The target is the bacterial protein-export protein SecB.

Target sequence: MSEAQQPQASFQIEKIYVKDISLEIPNAPQAFMQQAQPQVEVQINTASSQFADVYFEVTVSATVTARAEERTLFLAEAVQAGIFSVRNVPTEELDPLLGVACPTILYPYLRETISDLIARGGFPPVLLSAISFEALYMQRLQQRQQQQQQQQQQQQQQGGEGPRIEVAR

Starting nanobody (VHH), numbered sequentially like the target: QVQLQESGGGLVQPGGSLRLSCAASGDTSSILMVGWYRQSPGKQRELVATIFAGGGAIHVYSVKGRFTISRENAKNAWYLQMNSLKPEDTGVYYCHAIAVGVGGSWGQGTQVTVSS

In silico complex, binder last:
């Protein structure tokens, strides 16, 4: 139609693997005698890096801390990773592909790993909640736009742009 | 491979509405995201909105609140509802799908013209 031989875009999942896991029960065996309802804190982080021409590693990590009566019951951490190959994808789609789509693919594996890890420690499994990686990505974009607006305002104040003339009534 | 066909473009007055459709055929089962792009006269093709397989959507600032990207899973179709159209929305609109194993695909585009 337009150009006869455009390079074909591609996106593939090359490997999915657990990059790191750890489980600590620093107050065992007393942690198992605790009768109080535990408080569970979960932190989720994502990252991506290009390690070769078309190859990216994307990670989603979870840190789960359970405490009761100021005593740590367990600390569980897992880093779920994947290797993805991406060719000829428009720049505007690459960032959300790595920041939203890839973490979304990896998250079910992370949820299973965390649940199994905690259960292996002798505790009831923790079921990680559904996460909108779209929402996390949008927050990062808004922060980037706010920083750009602040830099533009500083440049206008420093760059000598005079006041705009508004036709008021 | 994935094949896309846009439709729903046309001539509309400022303040009017249009609904663009992007129909997918072929190996569509692994589509991860679909984006709408536009190419305004004399400009490069730019992203307008993206929807992910999970249903989340991102809209660029200039169309936020006026355009809505959506998906109808049963029909393998994606939509861009465009409301409160402005002359600067004039251009050719393309959909682009990214799928596992087959990569990205572009439709051929549909013209949107907003003028008095």
């Amino acid at each position: 139609m337009s150009e006869a031989q455009q390079p074909q875009a591609s996106f593939q999942i090359e490997k999915i693997y657990v990059k790191d896991i750890s489980l600590e029960i620093p107050n065992a065996p007393q942690a198992f005698m605790q009768q109080a309802q535990p408080q569970v804190e979960v932190q989720i982080n994502t990252a991506s890096s290009q390690f070769a021409d078309v190859y990216f590693e994307v990670t989603v990590s979870a840190t789960v801390t359970a405490r009761a009566e100021e005593r740590t019951l367990f600390l569980a951490e897992a880093v779920q990773a994947g290797i993805f190959s991406v060719r000829n994808v428009p720049t505007e789609e690459l960032d959300p592909l790595l920041g939203v789509a890839c973490p979304t693919i990896l998250y079910p594996y992370l949820r299973e790993t965390i649940s199994d890890l905690i259960a292996r420690g002798g505790f009831p499994p923790v079921l990680l909640s559904a996460i909108s990686f779209e929402a996390l990505y949008m927050q990062r974009l808004q922060q980037r736009q706010q920083q750009q607006q602040q830099q533009q305002q500083q440049q206008q104040q420093q760059g000598g742009e005079g006041p705009r003339i508004e036709v008021a009534r | 491979q994935v094949q896309l066909q846009e439709s729903g473009g046309g001539l509309v007055q400022p303040g009017g509405s249009l609904r663009l459709s992007c129909a997918a055929s072929g190996d569509t089962s692994s589509i991860l995201m679909v984006g709408w792009y536009r190419q305004s006269p004399g400009k490069q093709r730019e992203l307008v909105a993206t929807i992910f397989a999970g249903g989340g959507a991102i809209h660029v600032y200039s169309v936020k609140g006026r355009f809505t990207i959506s998906r109808e899973n049963a029909k393998n179709a994606w939509y861009l509802q465009m409301n409160s159209l402005k002359p600067e929305d004039t251009g050719v609109y393309y959909c682009h799908a990214i799928a596992v194993g087959v990569g990205g695909s572009w439709g051929q585009g549909t013209q949107v013209t907003v003028s008095s």

All structures and binding effects described here are computed, not measured.

## Variant 1: Gly55→Leu

Carrying Gly55→Leu, the binder is predicted to bind about as well as the starting design, which serves as the running best. Gly55, in CDR2, only grazes SecB Glu134, and leucine finds no lasting partner. A hydrogen bond appears elsewhere, between binder Gln1 and SecB Gln8, without evident benefit. The edit is set aside.

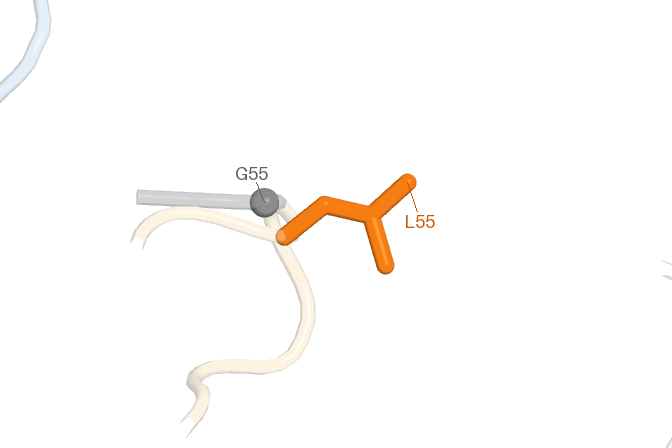
Gly55→Leu, with no SecB residue near enough to draw; close-ups show the old side chain in gray, the new in orange and target residues in blue. The close-ups each come from a single predicted structure, whose polar contacts are dashed; only those that persist from model to model count as bonds in the text.

## Variant 2: Ile58→Val

Incorporating Ile58→Val is expected to reduce affinity. This CDR2 isoleucine rests against SecB Tyr137 and Met138, and with valine the complex cannot be modeled reliably. Valine is one carbon shorter and may not reach far enough across this surface. Isoleucine stays.

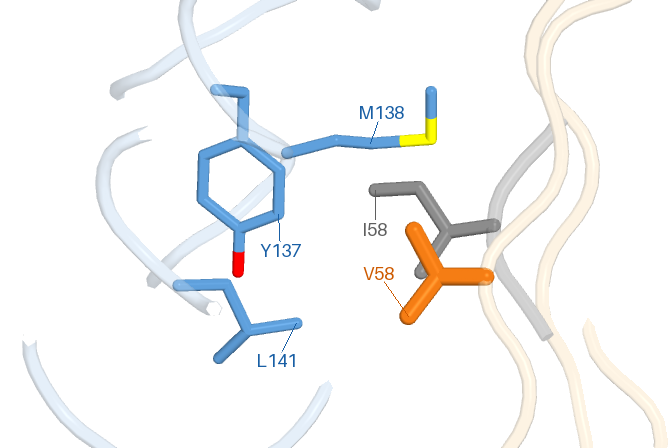
Ile58→Val beside SecB Tyr137, Met138 and Leu141.

## Variant 3: Gly104→Gln

Relative to the running best, Gly104→Gln is predicted to strongly disfavor complex formation. Gly104, in CDR3, only brushes SecB Ala9 and Ser10, yet the glutamine variant has no dependable binding geometry. Such light contacts do not explain the loss, but glycine may fit a space or backbone conformation that other residues cannot. The edit is dropped.

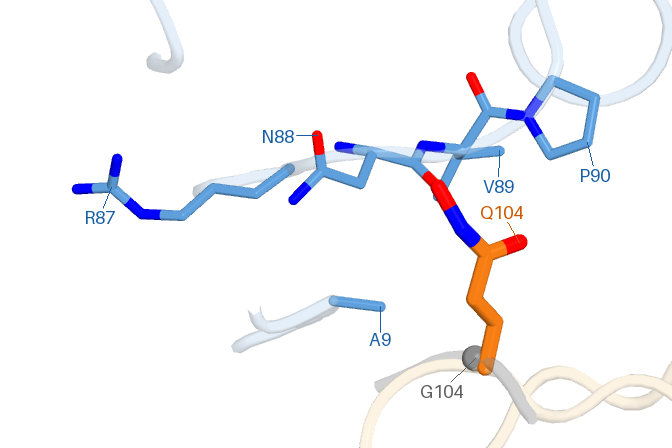
Gly104→Gln with SecB Ala9, Arg87, Asn88, Val89 and Pro90.

## Variant 4: Gly104→Ser

If the binder is given Gly104→Ser, it will likely bind much worse. Again, glycine's light contact with SecB Ala9 and Ser10 gives way to an uncertain placement of the binder. Since small serine fares as poorly as glutamine, the position seems to need the absence of a side chain. Glycine is retained.

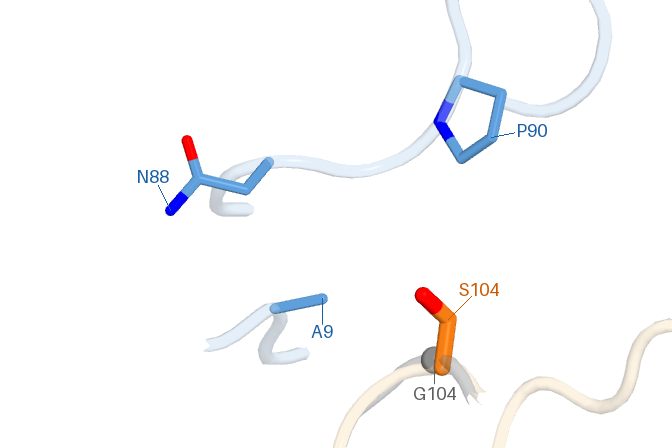
Gly104→Ser with SecB Ala9, Asn88 and Pro90.

## Variant 5: Met33→Asn

For Met33→Asn, the prediction is a large regression from the running best. Met33, in CDR1, lies against Glu93, Pro96 and Leu97 on a SecB helix, while the asparagine variant yields no convincing complex. A short, polar amide is probably a poor substitute for a flexible, nonpolar chain on this largely hydrophobic patch. Methionine stays.

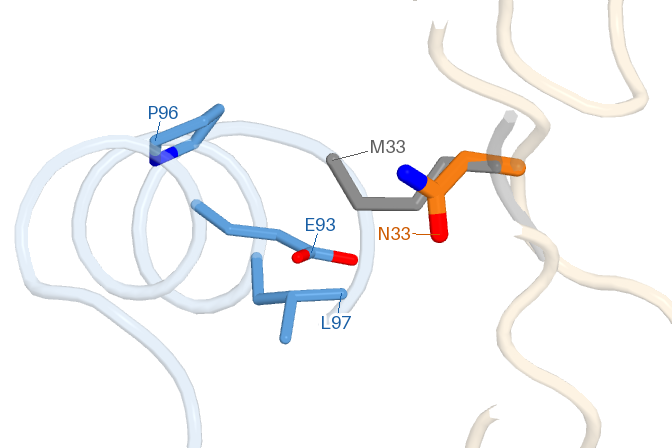
Met33→Asn against SecB Glu93, Pro96 and Leu97.

## Variant 6: Gly101→Ser

Gly101→Ser leaves the nanobody a weaker binder in the prediction. Gly101, in CDR3, forms a backbone-to-backbone hydrogen bond with Phe11 on a SecB strand. With serine, the model settles on no trustworthy arrangement. Serine has the same backbone bonding groups, so the cost may lie in how this particular loop accommodates a side chain. The edit is not kept.

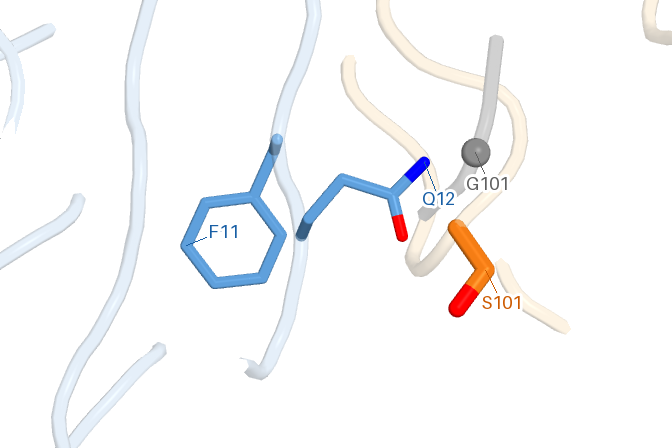
Gly101→Ser beside SecB Phe11 and Gln12.

## Variant 7: Gly101→Leu

Carrying Gly101→Leu, the binder is predicted to be severely impaired in binding. In place of glycine's backbone bond to SecB Phe11, there is no well-defined complex. The penalty exceeds that of serine, suggesting that bulk is hard to accommodate where the backbones meet. Glycine remains.

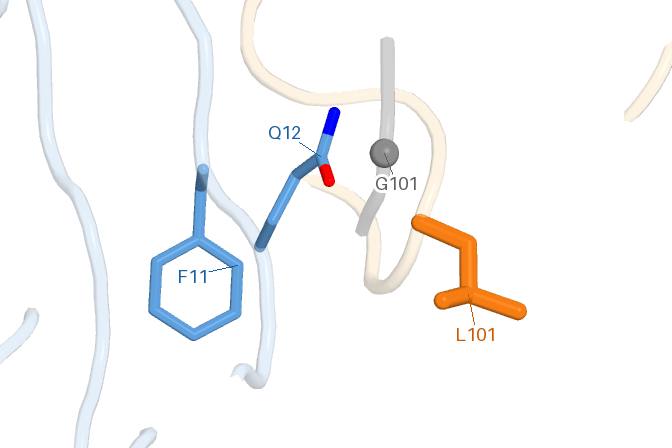
Gly101→Leu beside SecB Phe11 and Gln12.

## Variant 8: Ile58→Arg

Incorporating Ile58→Arg is expected to leave affinity essentially unaltered. Arginine gives up isoleucine's contact with SecB Tyr137 but keeps Met138, adds Pro96 and hydrogen-bonds to the backbone of Glu92. Binder Phe52 picks up Tyr137. Taken with the valine result, this suggests that reach matters more here than strict hydrophobicity. With no net gain, isoleucine stays.

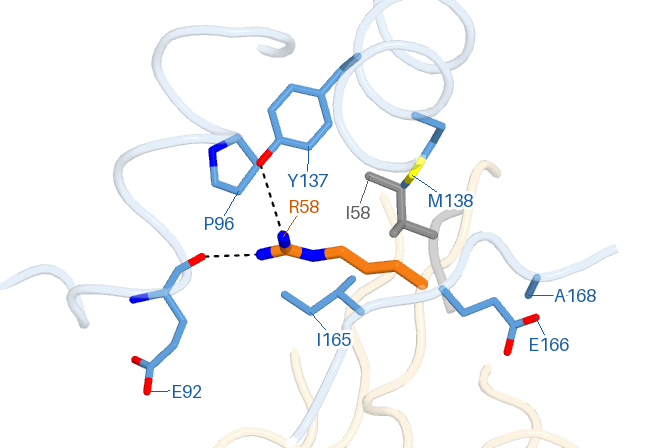
Ile58→Arg among SecB residues including Glu92, Pro96, Tyr137 and Met138.

## Variant 9: Leu32→Ile

Relative to the running best, Leu32→Ile is predicted to favor complex formation. In CDR1, leucine touches SecB Phe11 and Ile105, whereas isoleucine keeps only Phe11. The contacts therefore do not account for the gain. Branching closer to the backbone may steady the loop or improve the fit against the aromatic ring. This variant becomes the running best.

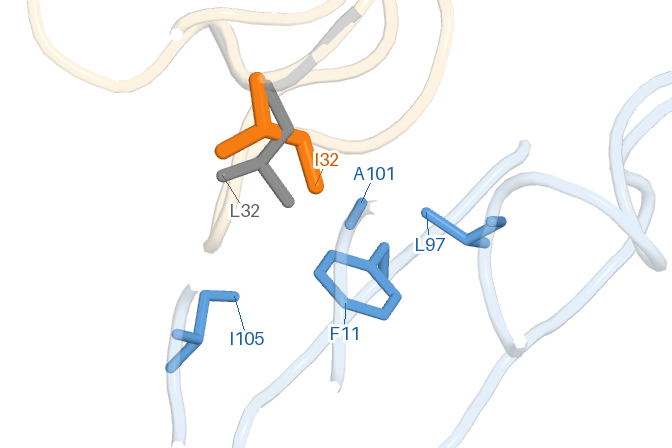
Leu32→Ile with SecB Phe11, Leu97, Ala101 and Ile105.

## Variant 10: Gly101→Pro

If the binder is given Gly101→Pro, it will likely bind far worse. In the running best, the backbone of Gly101 hydrogen-bonds to both Phe11 and Gln12 of SecB; with proline, no credible binding mode emerges. Proline lacks an amide hydrogen and restricts the backbone, either of which could disrupt pairing with a strand. The edit is discarded.

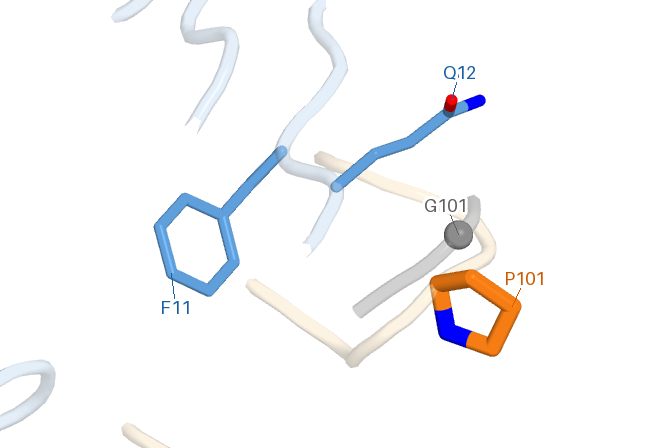
Gly101→Pro beside SecB Phe11 and Gln12.

## Variant 11: Gly103→Pro

For Gly103→Pro, the prediction is an improvement on the running best. This CDR3 glycine merely skims SecB Ala9, Ser10 and Phe11, while the proline ring settles against Gln8 in a SecB loop. Proline may also hold CDR3 near its bound shape, lowering the entropic cost of binding. The edit joins Ile32 in the new running best.

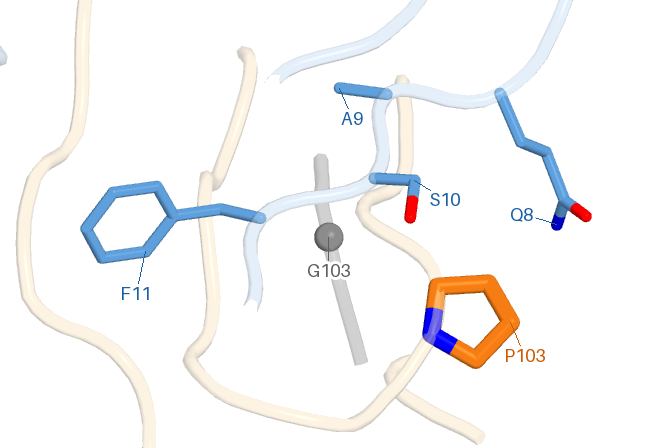
Gly103→Pro alongside SecB Gln8, Ala9, Ser10 and Phe11.

## Variant 12: Met33→Phe

Gly103→Pro and Leu32→Ile are in place when Met33→Phe is added, and it leaves a much weaker predicted binder. Phenylalanine keeps methionine's contacts with SecB Glu93, Pro96 and Leu97 but loses Ala101, and the binder shifts. Binder Gly54 gains a backbone hydrogen bond to SecB Glu134, while binder Ile58 and Ile98 meet SecB Leu141 and Leu97, respectively. Binder Trp106 loses SecB Gln6.

The new contacts do not compensate. Together with asparagine, the rigid ring suggests that this site needs a side chain both nonpolar and pliable. Methionine is kept.

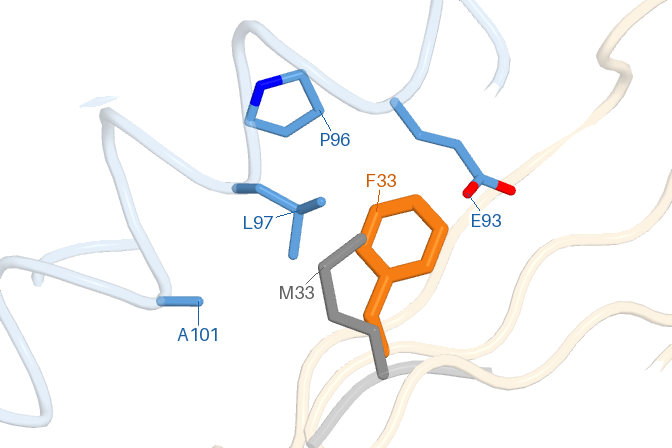
Met33→Phe against SecB Glu93, Pro96, Leu97 and Ala101.

## Variant 13: His59→Tyr

Carrying His59→Tyr, the binder is predicted to be about unchanged in binding. His59, in CDR2, makes only glancing contact with SecB Glu166 and Ala168, and tyrosine holds no persistent contact. Binder Trp106 also loses SecB Gln6, at no apparent cost. Position 59 seems peripheral, and the edit is set aside.

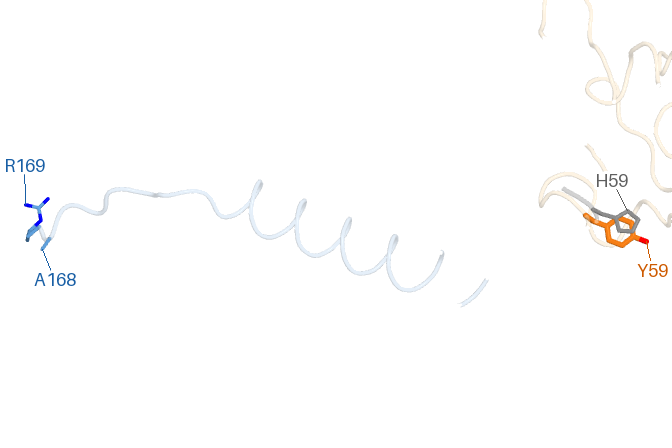
His59→Tyr near SecB Ala168 and Arg169.

## Variant 14: His96→Asp

Incorporating His96→Asp is expected to reduce affinity sharply. His96, in CDR3, leans on SecB Pro90 and hydrogen-bonds to Glu93. Aspartate instead places a negative charge beside that glutamate, and repulsion probably drives the accompanying shift of the binder. Binder Met33 loses SecB Glu93 and binder Tyr37 loses SecB Pro90, although binder Ile98 gains SecB Leu97. Histidine stays.

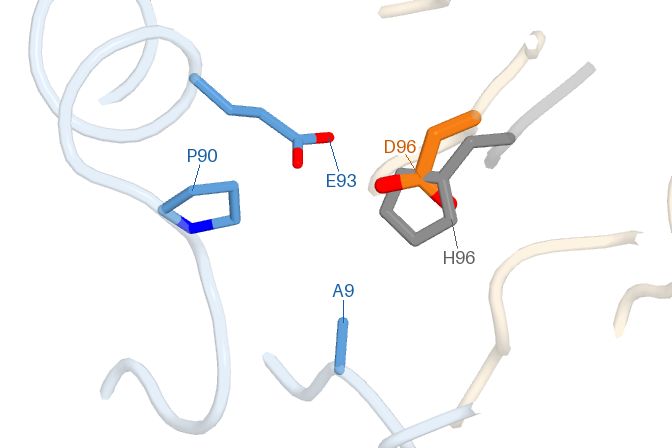
His96→Asp with SecB Ala9, Pro90 and Glu93.

## Variant 15: Val100→Ser

Relative to the running best, Val100→Ser seems in the model to leave complex formation largely unaffected. The binder's Val100, in CDR3, contacts SecB Phe11 and Ile13. Serine retains only Phe11, and binder Ile98 loses its own contact with that ring. These hydrophobic contacts apparently contribute little on balance. The edit is not carried forward.

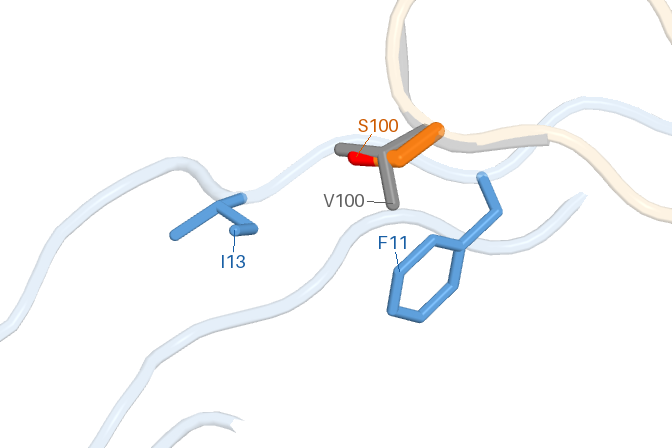
Binder Val100→Ser beside SecB Phe11 and Ile13.

## Variant 16: Gly101→Ser

If the binder is now given Gly101→Ser, it will likely bind about as well as the running best. Serine preserves glycine's backbone hydrogen bond with SecB Phe11. The same edit was unfavorable before Ile32 and Pro103 were present, so these may help the loop accommodate a small side chain, though neither is tested alone for this effect. Glycine is retained.

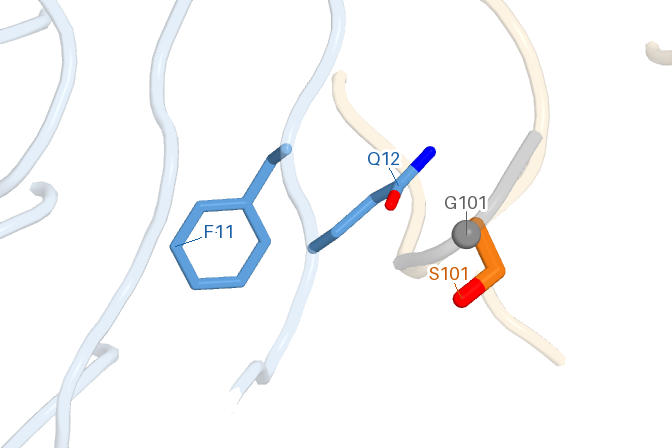
Gly101→Ser beside SecB Phe11 and Gln12.

## Variant 17: Val100→Thr

For Val100→Thr, the prediction is no real change from the running best. Threonine has nearly the shape of valine and keeps its contacts with SecB Phe11 and Ile13. As with serine, a hydroxyl group appears to be tolerated without advantage. Valine stays.

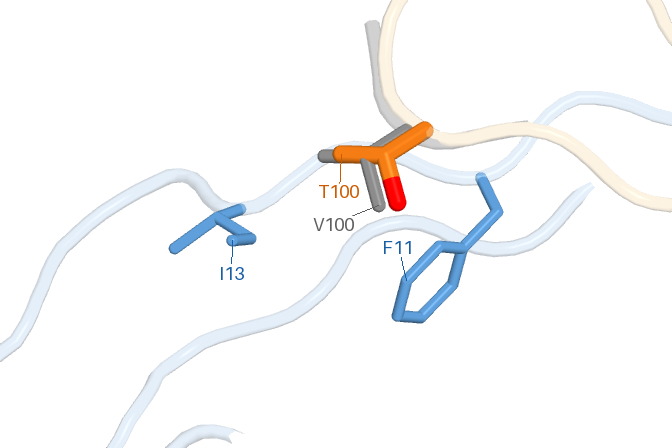
Binder Val100→Thr beside SecB Phe11 and Ile13.

## What SecB asks of a binder

The best design overall carries Leu32→Ile and Gly103→Pro. It is predicted to bind far better than the starting nanobody, with moderate confidence in the modeled interface.

Final sequence: QVQLQESGGGLVQPGGSLRLSCAASGDTSSIIMVGWYRQSPGKQRELVATIFAGGGAIHVYSVKGRFTISRENAKNAWYLQMNSLKPEDTGVYYCHAIAVGVPGSWGQGTQVTVSS

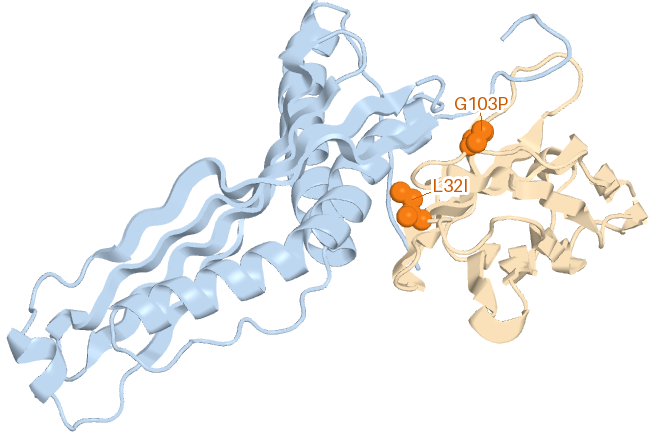
The final complex, with SecB in pale blue, the binder in pale orange and the side chains that differ from the start as orange spheres.

On the SecB helix containing Glu93, Pro96 and Leu97, the predictions favor flexible, nonpolar methionine at binder position 33 over a short amide or an aromatic ring. SecB Glu93 hydrogen-bonds to binder His96 and Tyr37, so position 96 appears to need a hydrogen-bonding partner and no negative charge. Binder Leu47, Phe52, Ile98 and Trp106 provide surrounding packing, although their replacement is untested. At binder position 58, near SecB Tyr137, isoleucine or the longer arginine is favored over valine.

Along SecB Gln8 to Ile13, the predictions favor close backbone pairing with CDR3. Binder Gly101 bonds to SecB Phe11 and, in the final design, binder Gly104 bonds to SecB Ala9. Position 104 is best left as glycine. Position 101 accepts serine only in the improved background, and leucine and proline are to be avoided there. Proline is instead favored at binder position 103, against SecB Gln8, as is isoleucine at position 32, against SecB Phe11. Binder positions 55, 59 and 100 tolerate the substitutions tried but show no predicted gain from them.